Researcher: The target is a Mor transcription activator family protein from Vibrio, possibly a single domain of it.

Target sequence: MKTSNITQTSILDNLDTTIMPKQVQELIELLGVNEAYEFICQFGGQVKYIAKSPQRTSLKTVIKPENLAVLCAHFGGITLEVPKREHFDRQIRNLQIKQASVDGASRSELALKYNLSIRQIGNIKNK

Starting minibinder: MNFAKMSLEELRIVFRPLFAELEELLRRGDYKEQRKTMLRFYRAAKRAGRLKEFKKVAAEFYAE

Folding the sequences together gives this model.
């Protein structure tokens, strides 16, 4: 069953953001978790100049006008090293594995689907 | 002061000078003070339940 996108908003609301780097936490505070994730998915690991005003940036295709205004108000005129997406992806993966296990997926099925060892699947389930 | 009880127009009167000040700080290159001031007001608006209005005024300011 391929249902990973159905619960994305719900999964993002369930992340433990307090263990993420402060840069990531700041982006989540300014953009909300959904738009922070989209921004980091698109630009993570890159160096990105943040325009001084929202009208001068292509970020409007990723970020709602209200959040873009505050991002520019906060970071405008500087070059931002955008955090990598692994801080989200690892937690999302682990939550998906836990849910699929509750729904009856075997450790072997999960190991294959997520390219992890059976031992790693067991460790995730027991956390 | 008490953002929770202000009308949208009162919030415009308070927040528009803030965004003008942030723009001036940015023009001077005072990024440390600009970010500190931005976060202080952002968080105050959030605590008061007025973050939506804060962001609305920001968007209006920069659209001009």
């Amino acid at each position: 069953m391929k249902t990973s996108n159905i619960t994305q908003t719900s999964i993002l609301d369930n992340l433990d953001t307090t263990i993420m780097p402060k840069q990531v936490q700041e982006l989540i505070e300014l953009l909300g978790v959904n738009e922070a994730y989209e921004f980091i998915c698109q630009f993570g690991g890159q160096v990105k100049y943040i325009a001084k005003s929202p009208q001068r940036t292509s970020l409007k295709t990723v970020i709602k006008p209200e959040n873009l205004a505050v991002l520019c108000a906060h970071f405008g005129g500087i070059t931002l090293e955008v955090p990598k997406r692994e801080h989200f992806d690892r937690q999302i993966r682990n939550l998906q594995i836990k849910q699929a296990s509750v729904d009856g997926a075997s450790r072997s099925e999960l190991a294959l689907k997520y390219n992890l060892s059976i031992r790693q699947i067991g460790n995730i389930k027991n956390k | 002061m008490n953002f929770a009880k202000m009308s949208l127009e009162e919030l415009r009167i308070v927040f528009r000078p803030l965004f003008a000040e942030l723009e001036e700080l940015l023009r001077r290159g005072d990024y440390k003070e600009q970010r500190k001031t931005m976060l202080r007001f952002y968080r105050a608006a959030k605590r008061a339940g007025r973050l939506k209005e804060f962001k609305k005024v920001a968007a209006e300011f920069y659209a001009e």

Modeller: All structures and effects on binding discussed here are computed predictions, not measurements.

Researcher: What happens with Arg35Ile + Lys55Met in the binder?

Modeller: The modelled interface deteriorates, and the starting design remains the reference. There, Arg35 in the binder's second helix rests against target His74 and Phe75, while Lys55 in the third lies against target Glu66 and Val70 and hydrogen-bonds to Asn67. The variant cannot be placed reliably on the target, so its contacts are unknown. Methionine lacks lysine's charged hydrogen-bond donor, which might matter, but either change could be responsible.

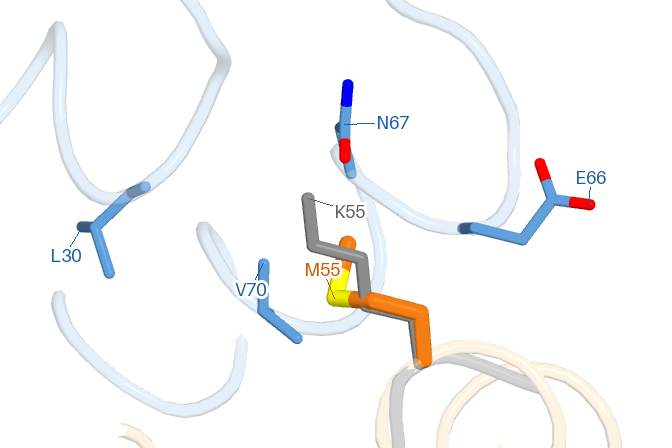
Lys55Met, with the variant overlaid on the earlier design's pose near target Leu30, Glu66, Asn67 and Val70; the old side chain is gray, the new one orange and target residues blue. Each close-up shows one of several predicted models, with close polar atoms joined by dashes; only those that persist from model to model count as bonds in the text.

Researcher: What about Tyr31Leu, in the binder's second helix?

Modeller: The prediction is essentially unchanged, so the reference stays. Tyr31 sits against target Ile78, whereas leucine only grazes the strand from Gly76 to Ile78. Elsewhere, binder Lys46 gains a salt bridge to target Glu29, and binder Leu26 loses touch with target Gly76. These shifts may offset each other.

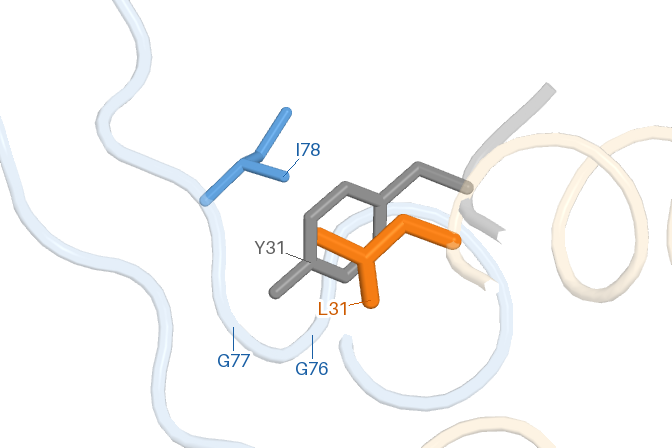
Tyr31Leu beside target Gly76, Gly77 and Ile78.

Researcher: And Tyr31His at the same position?

Modeller: That brings a large predicted gain and becomes the reference. Histidine keeps the contact with target Ile78 and adds Gly77, while binder Gln34 gains a hydrogen bond to the backbone of target Gly76. Glycines leave the main chain accessible, and a compact, polar ring may fit against it better than either bulky tyrosine or nonpolar leucine.

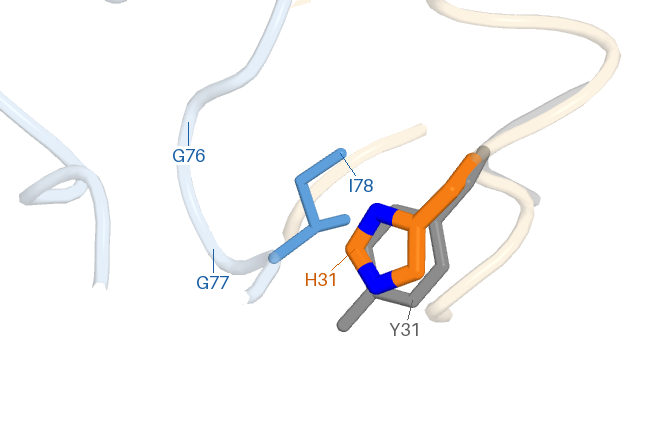
Tyr31His beside target Gly76, Gly77 and Ile78.

Researcher: With His31 in place, how does Arg35His fare?

Modeller: It gives a predicted loss, and Arg35 is retained. The long arginine side chain touches target His74 and Phe75, while histidine reaches only His74. A rigid ring may sit awkwardly at this point on the binder's second helix, but the missing Phe75 contact does not by itself establish the cause.

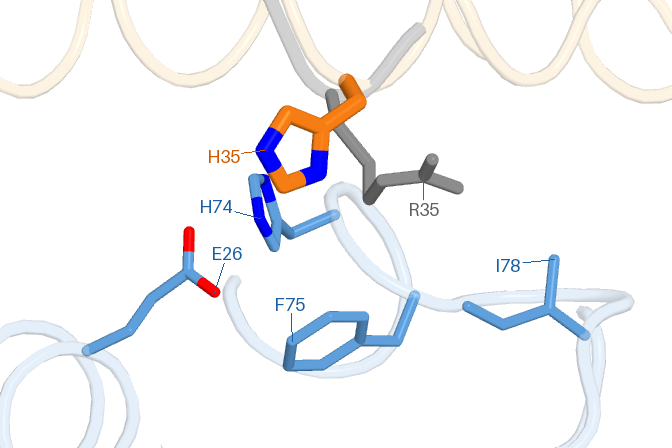
Arg35His with target Glu26, His74, Phe75 and Ile78.

Researcher: What comes of Glu24Asp + Leu26Thr, both in the binder's first helix?

Modeller: The modelled interface improves greatly, and both changes enter the reference. Position 24 makes no lasting contact with the target as either acid. Binder Thr26 meets target Lys52 and Gly76, just as leucine does, and binder Arg35 now also reaches target Ile78. A smaller, more polar residue at 26 might let the helices settle more snugly on these target loops. However, the contacts hardly explain so large a gain, and neither change can be credited separately.

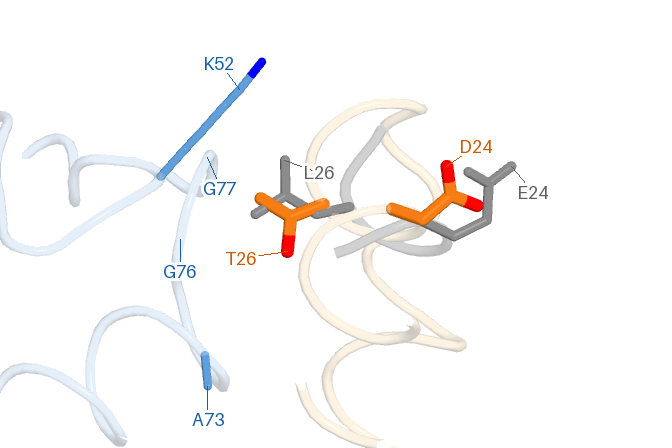
Glu24Asp + Leu26Thr with target Lys52, Ala73, Gly76 and Gly77.

Researcher: What does Ala59Met do in the binder's third helix?

Modeller: There is a predicted gain, so Met59 is carried forward too. Alanine touches only target Glu66, while methionine extends to Pro65 as well. Its flexible, nonpolar side chain probably covers the proline ring and the hydrocarbon part of the glutamate, a surface at the start of a target helix that alanine is too short to span.

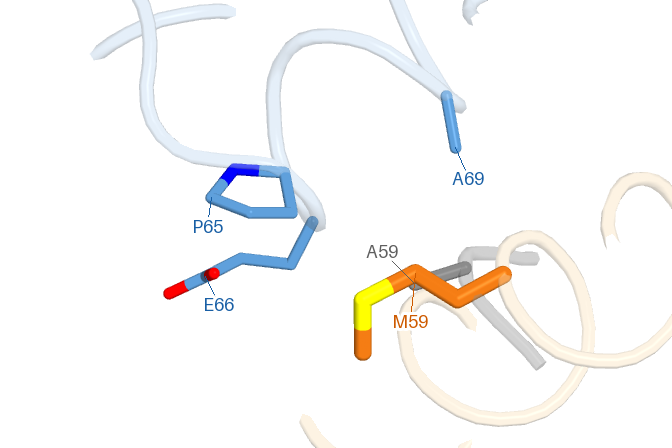
Ala59Met near target Pro65, Glu66 and Ala69.

Researcher: How does the binder respond to Met38Tyr + Met59Tyr?

Modeller: The modelled interface deteriorates sharply, and the reference keeps both methionines. Binder Tyr38 retains methionine's contacts with target Val70, Ala73 and His74 and adds Leu30. Binder Tyr59 still meets target Pro65 and Glu66. Around them, though, binder Tyr42 loses target Val70, and binder Lys55 loses target Glu66. Stiff, bulky rings may crowd their neighbours off the target helix, although the damage cannot be assigned to one tyrosine.

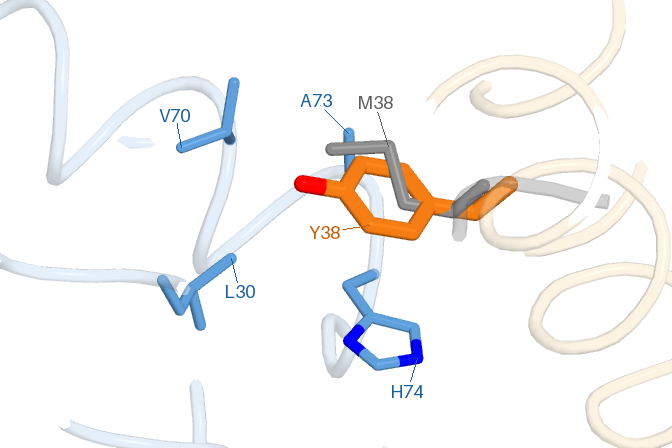
Met38Tyr with target Leu30, Val70, Ala73 and His74.

Researcher: What is the effect of Tyr42Leu, further along the binder's second helix?

Modeller: The modelled interface holds level, and Tyr42 stays. Tyrosine hydrogen-bonds to the backbone of target Glu29 and lies against Glu29, Leu30 and Val70. Leucine, shorter and without a hydroxyl, gives up that bond and the Val70 contact. Meanwhile, binder Leu39 reaches target Glu26, and binder Lys55 hydrogen-bonds to the backbone of target Leu30, which may compensate.

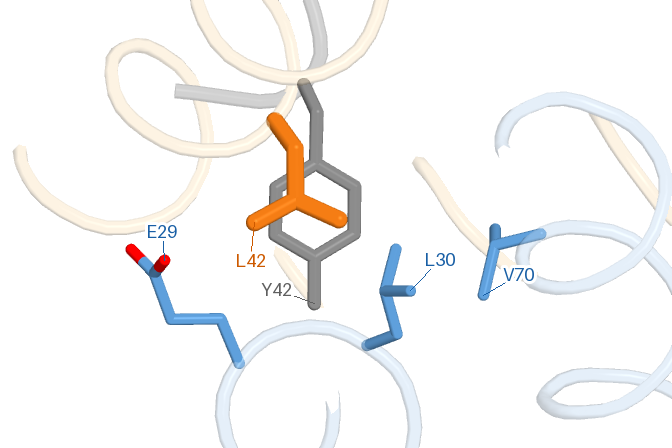
Tyr42Leu near target Glu29, Leu30 and Val70.

Researcher: And Leu39Met, roughly a turn back on that helix?

Modeller: Neither a gain nor a loss is predicted, so it is not adopted. Binder Leu39 touches target His74, and the longer methionine adds Glu26 and Leu30. Spreading further over this partly charged surface apparently offers little benefit.

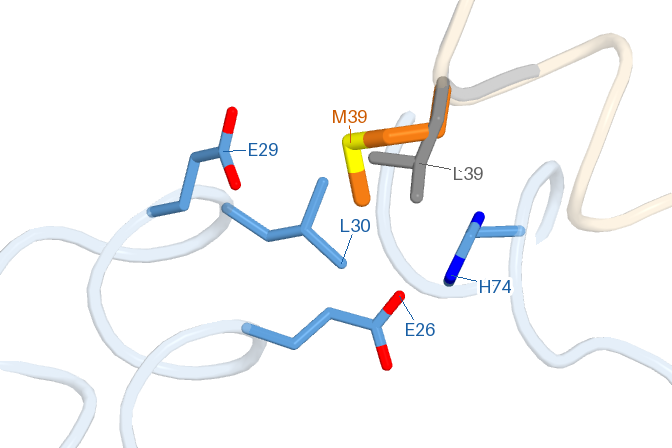
Leu39Met with target Glu26, Glu29, Leu30 and His74.

Researcher: What happens when binder position 38 shrinks, with Met38Ser?

Modeller: The prediction stays about the same, and the reference keeps Met38. Serine gives up target Val70 and Ala73, but still touches His74 and hydrogen-bonds to it. Binder Gln34 gains a contact with that histidine as binder Leu39 loses one. The polar bond may make up for the lost nonpolar coverage, so bulk at 38 seems dispensable.

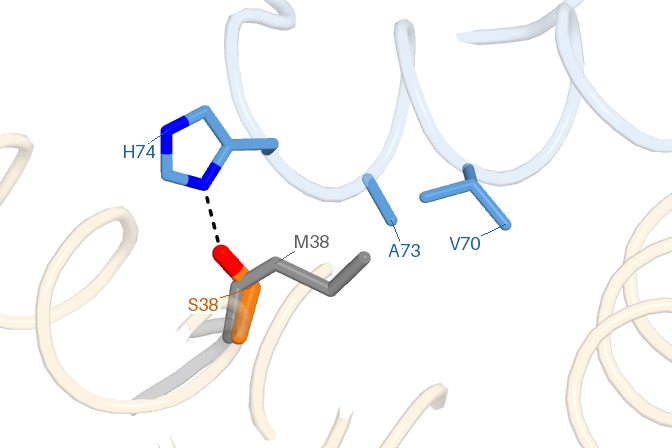
Met38Ser near target Val70, Ala73 and His74.

Researcher: Does reversing a binder charge with Glu23Arg matter?

Modeller: It makes no appreciable difference to the modelled interface, and Glu23 remains. Neither side chain at this first-helix position keeps up a contact with the target, so the new positive charge probably has no partner there.

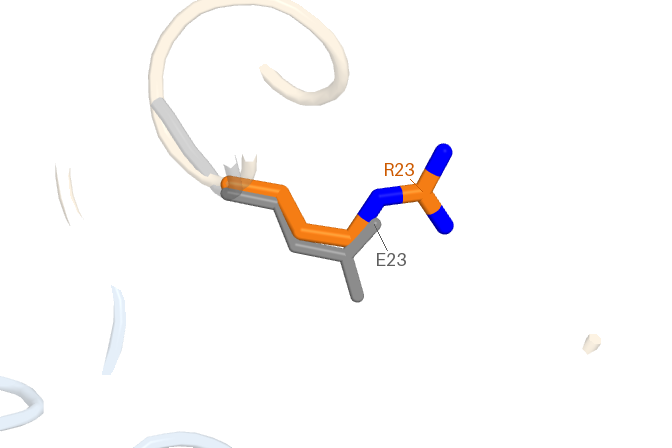
Glu23Arg, with no target residue close enough to be drawn.

Researcher: What about its neighbour, with Leu22Ile?

Modeller: Again the prediction is level, and the reference stands. Binder Leu22 only brushes target Ala73, while isoleucine makes firmer contact. Both are nonpolar and equal in size, and the shift in branching seems too minor to matter against so small a side chain.

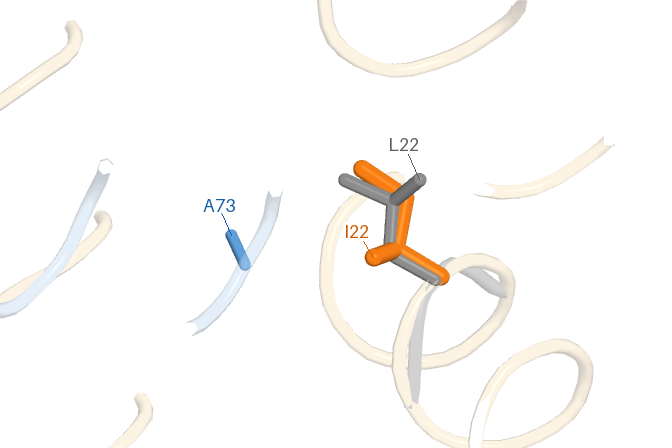
Leu22Ile beside target Ala73.

Researcher: How does Ser7Thr turn out?

Modeller: The modelled interface is unaffected, and Ser7 stays. It lies in a loop near the binder's N-terminus, where neither serine nor threonine consistently engages the target. The change keeps the hydroxyl and adds only a methyl group.

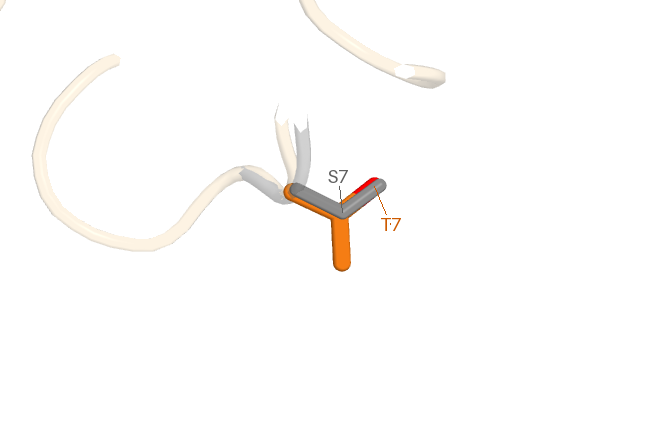
Ser7Thr, with no target residue near enough to show.

Researcher: What does an aromatic ring do at binder position 39, with Leu39Phe?

Modeller: No real change is predicted, so Leu39 remains. Phenylalanine keeps leucine's contact with target His74 and spreads onto Glu26, Glu29 and Leu30. As with methionine, a wider footprint brings no advantage. Covering charged glutamates with a nonpolar group may cost about as much as the added contact gives.

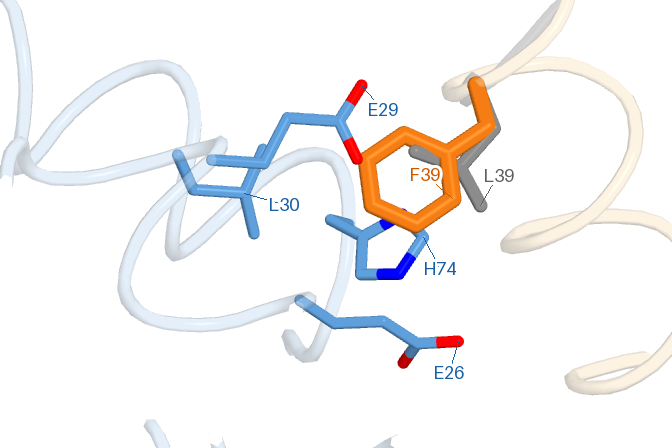
Leu39Phe with target Glu26, Glu29, Leu30 and His74.

Researcher: And Phe19Gln, in the binder's first helix?

Modeller: The modelled interface holds steady, and the reference keeps Phe19. Its ring rests on target Ala73, which the polar glutamine only skims. Binder Tyr62 also loses its contact with Ala73 and its backbone hydrogen bond with target Gln55. The contacts do not explain why these losses are tolerated.

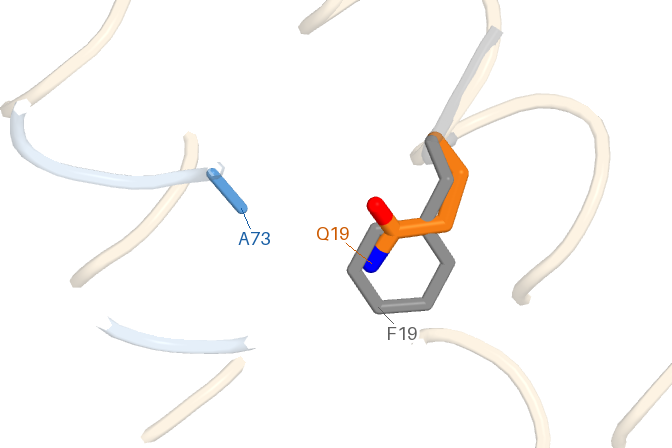
Phe19Gln beside target Ala73.

Researcher: Back at binder position 35, what does Arg35Thr give?

Modeller: The predicted result matches the reference closely, and Arg35 stays. Arginine now spans target His74, Phe75 and Ile78, while the short threonine touches only His74. Its reach and charge therefore seem unnecessary here. This also cautions against blaming the predicted loss with histidine on Phe75 alone, though that variant has a different background, without Asp24, Thr26 and Met59.

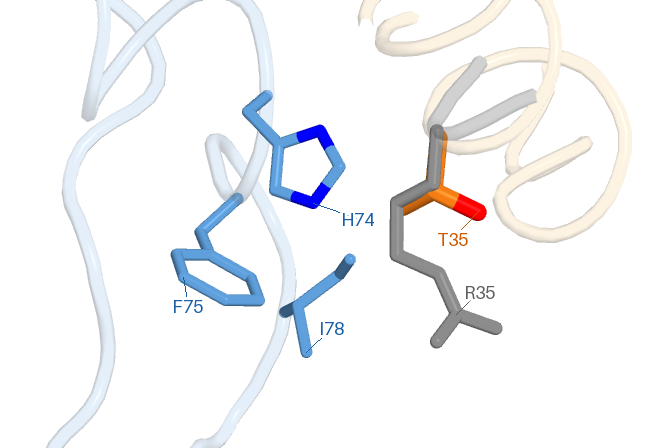
Arg35Thr with target His74, Phe75 and Ile78.

Researcher: How does Arg35Asn compare?

Modeller: It too leaves the modelled interface about the same, and is not carried forward. Asparagine gives up target Phe75 and Ile78, but touches His74 and hydrogen-bonds to its backbone. Binder Tyr62 loses its contact with target Ala73. Small polar side chains appear acceptable at 35, without bettering arginine.

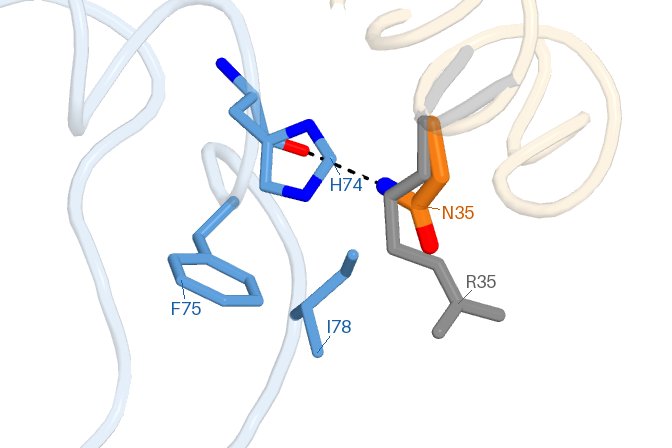
Arg35Asn with target His74, Phe75 and Ile78.

Researcher: Which design comes out best overall?

Modeller: The one carrying Glu24Asp + Leu26Thr + Tyr31His + Ala59Met. It shows a large predicted gain over the start, and its interface is modelled with confidence.

Final sequence: MNFAKMSLEELRIVFRPLFAELEDLTRRGDHKEQRKTMLRFYRAAKRAGRLKEFKKVAMEFYAE

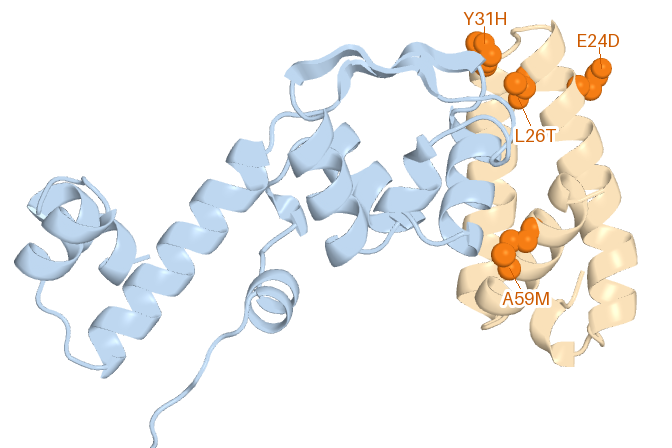
The whole final complex, with the target pale blue, the binder pale orange and side chains that differ from the start as orange spheres.

Researcher: So what does this target want from a binder?

Modeller: The predictions favor a close fit along the target's helix from Pro65 to Phe75 and the strand that follows. At binder position 31, they favor a compact polar ring: His31 hydrogen-bonds to the backbone of target Gly77, while binder Gln34 bonds to the backbone of target Ala73, His74 and Gly76. At binder position 59, they favor a long, flexible, nonpolar side chain over target Pro65 and Glu66. Binder Thr26, against target Lys52 and Gly76, is favored in combination with Asp24.

Binder Met38 and Tyr42 cover target Val70, though serine at 38 or leucine at 42 does about as well. Position 39 accepts leucine, methionine or phenylalanine, and 35 accepts arginine, threonine or asparagine. Binder Arg43 forms a salt bridge with target Glu29, binder Lys55 hydrogen-bonds to target Asn67, and binder Tyr62 lies against target Ser53, Pro54, Ala69 and Ala73, but no variant isolates their contributions.

The predictions disfavor histidine at binder position 35, isoleucine at 35 together with methionine at 55, and above all tyrosines at both 38 and 59. They favor fit over bulk, since touching more of the target does not reliably improve the modelled interface.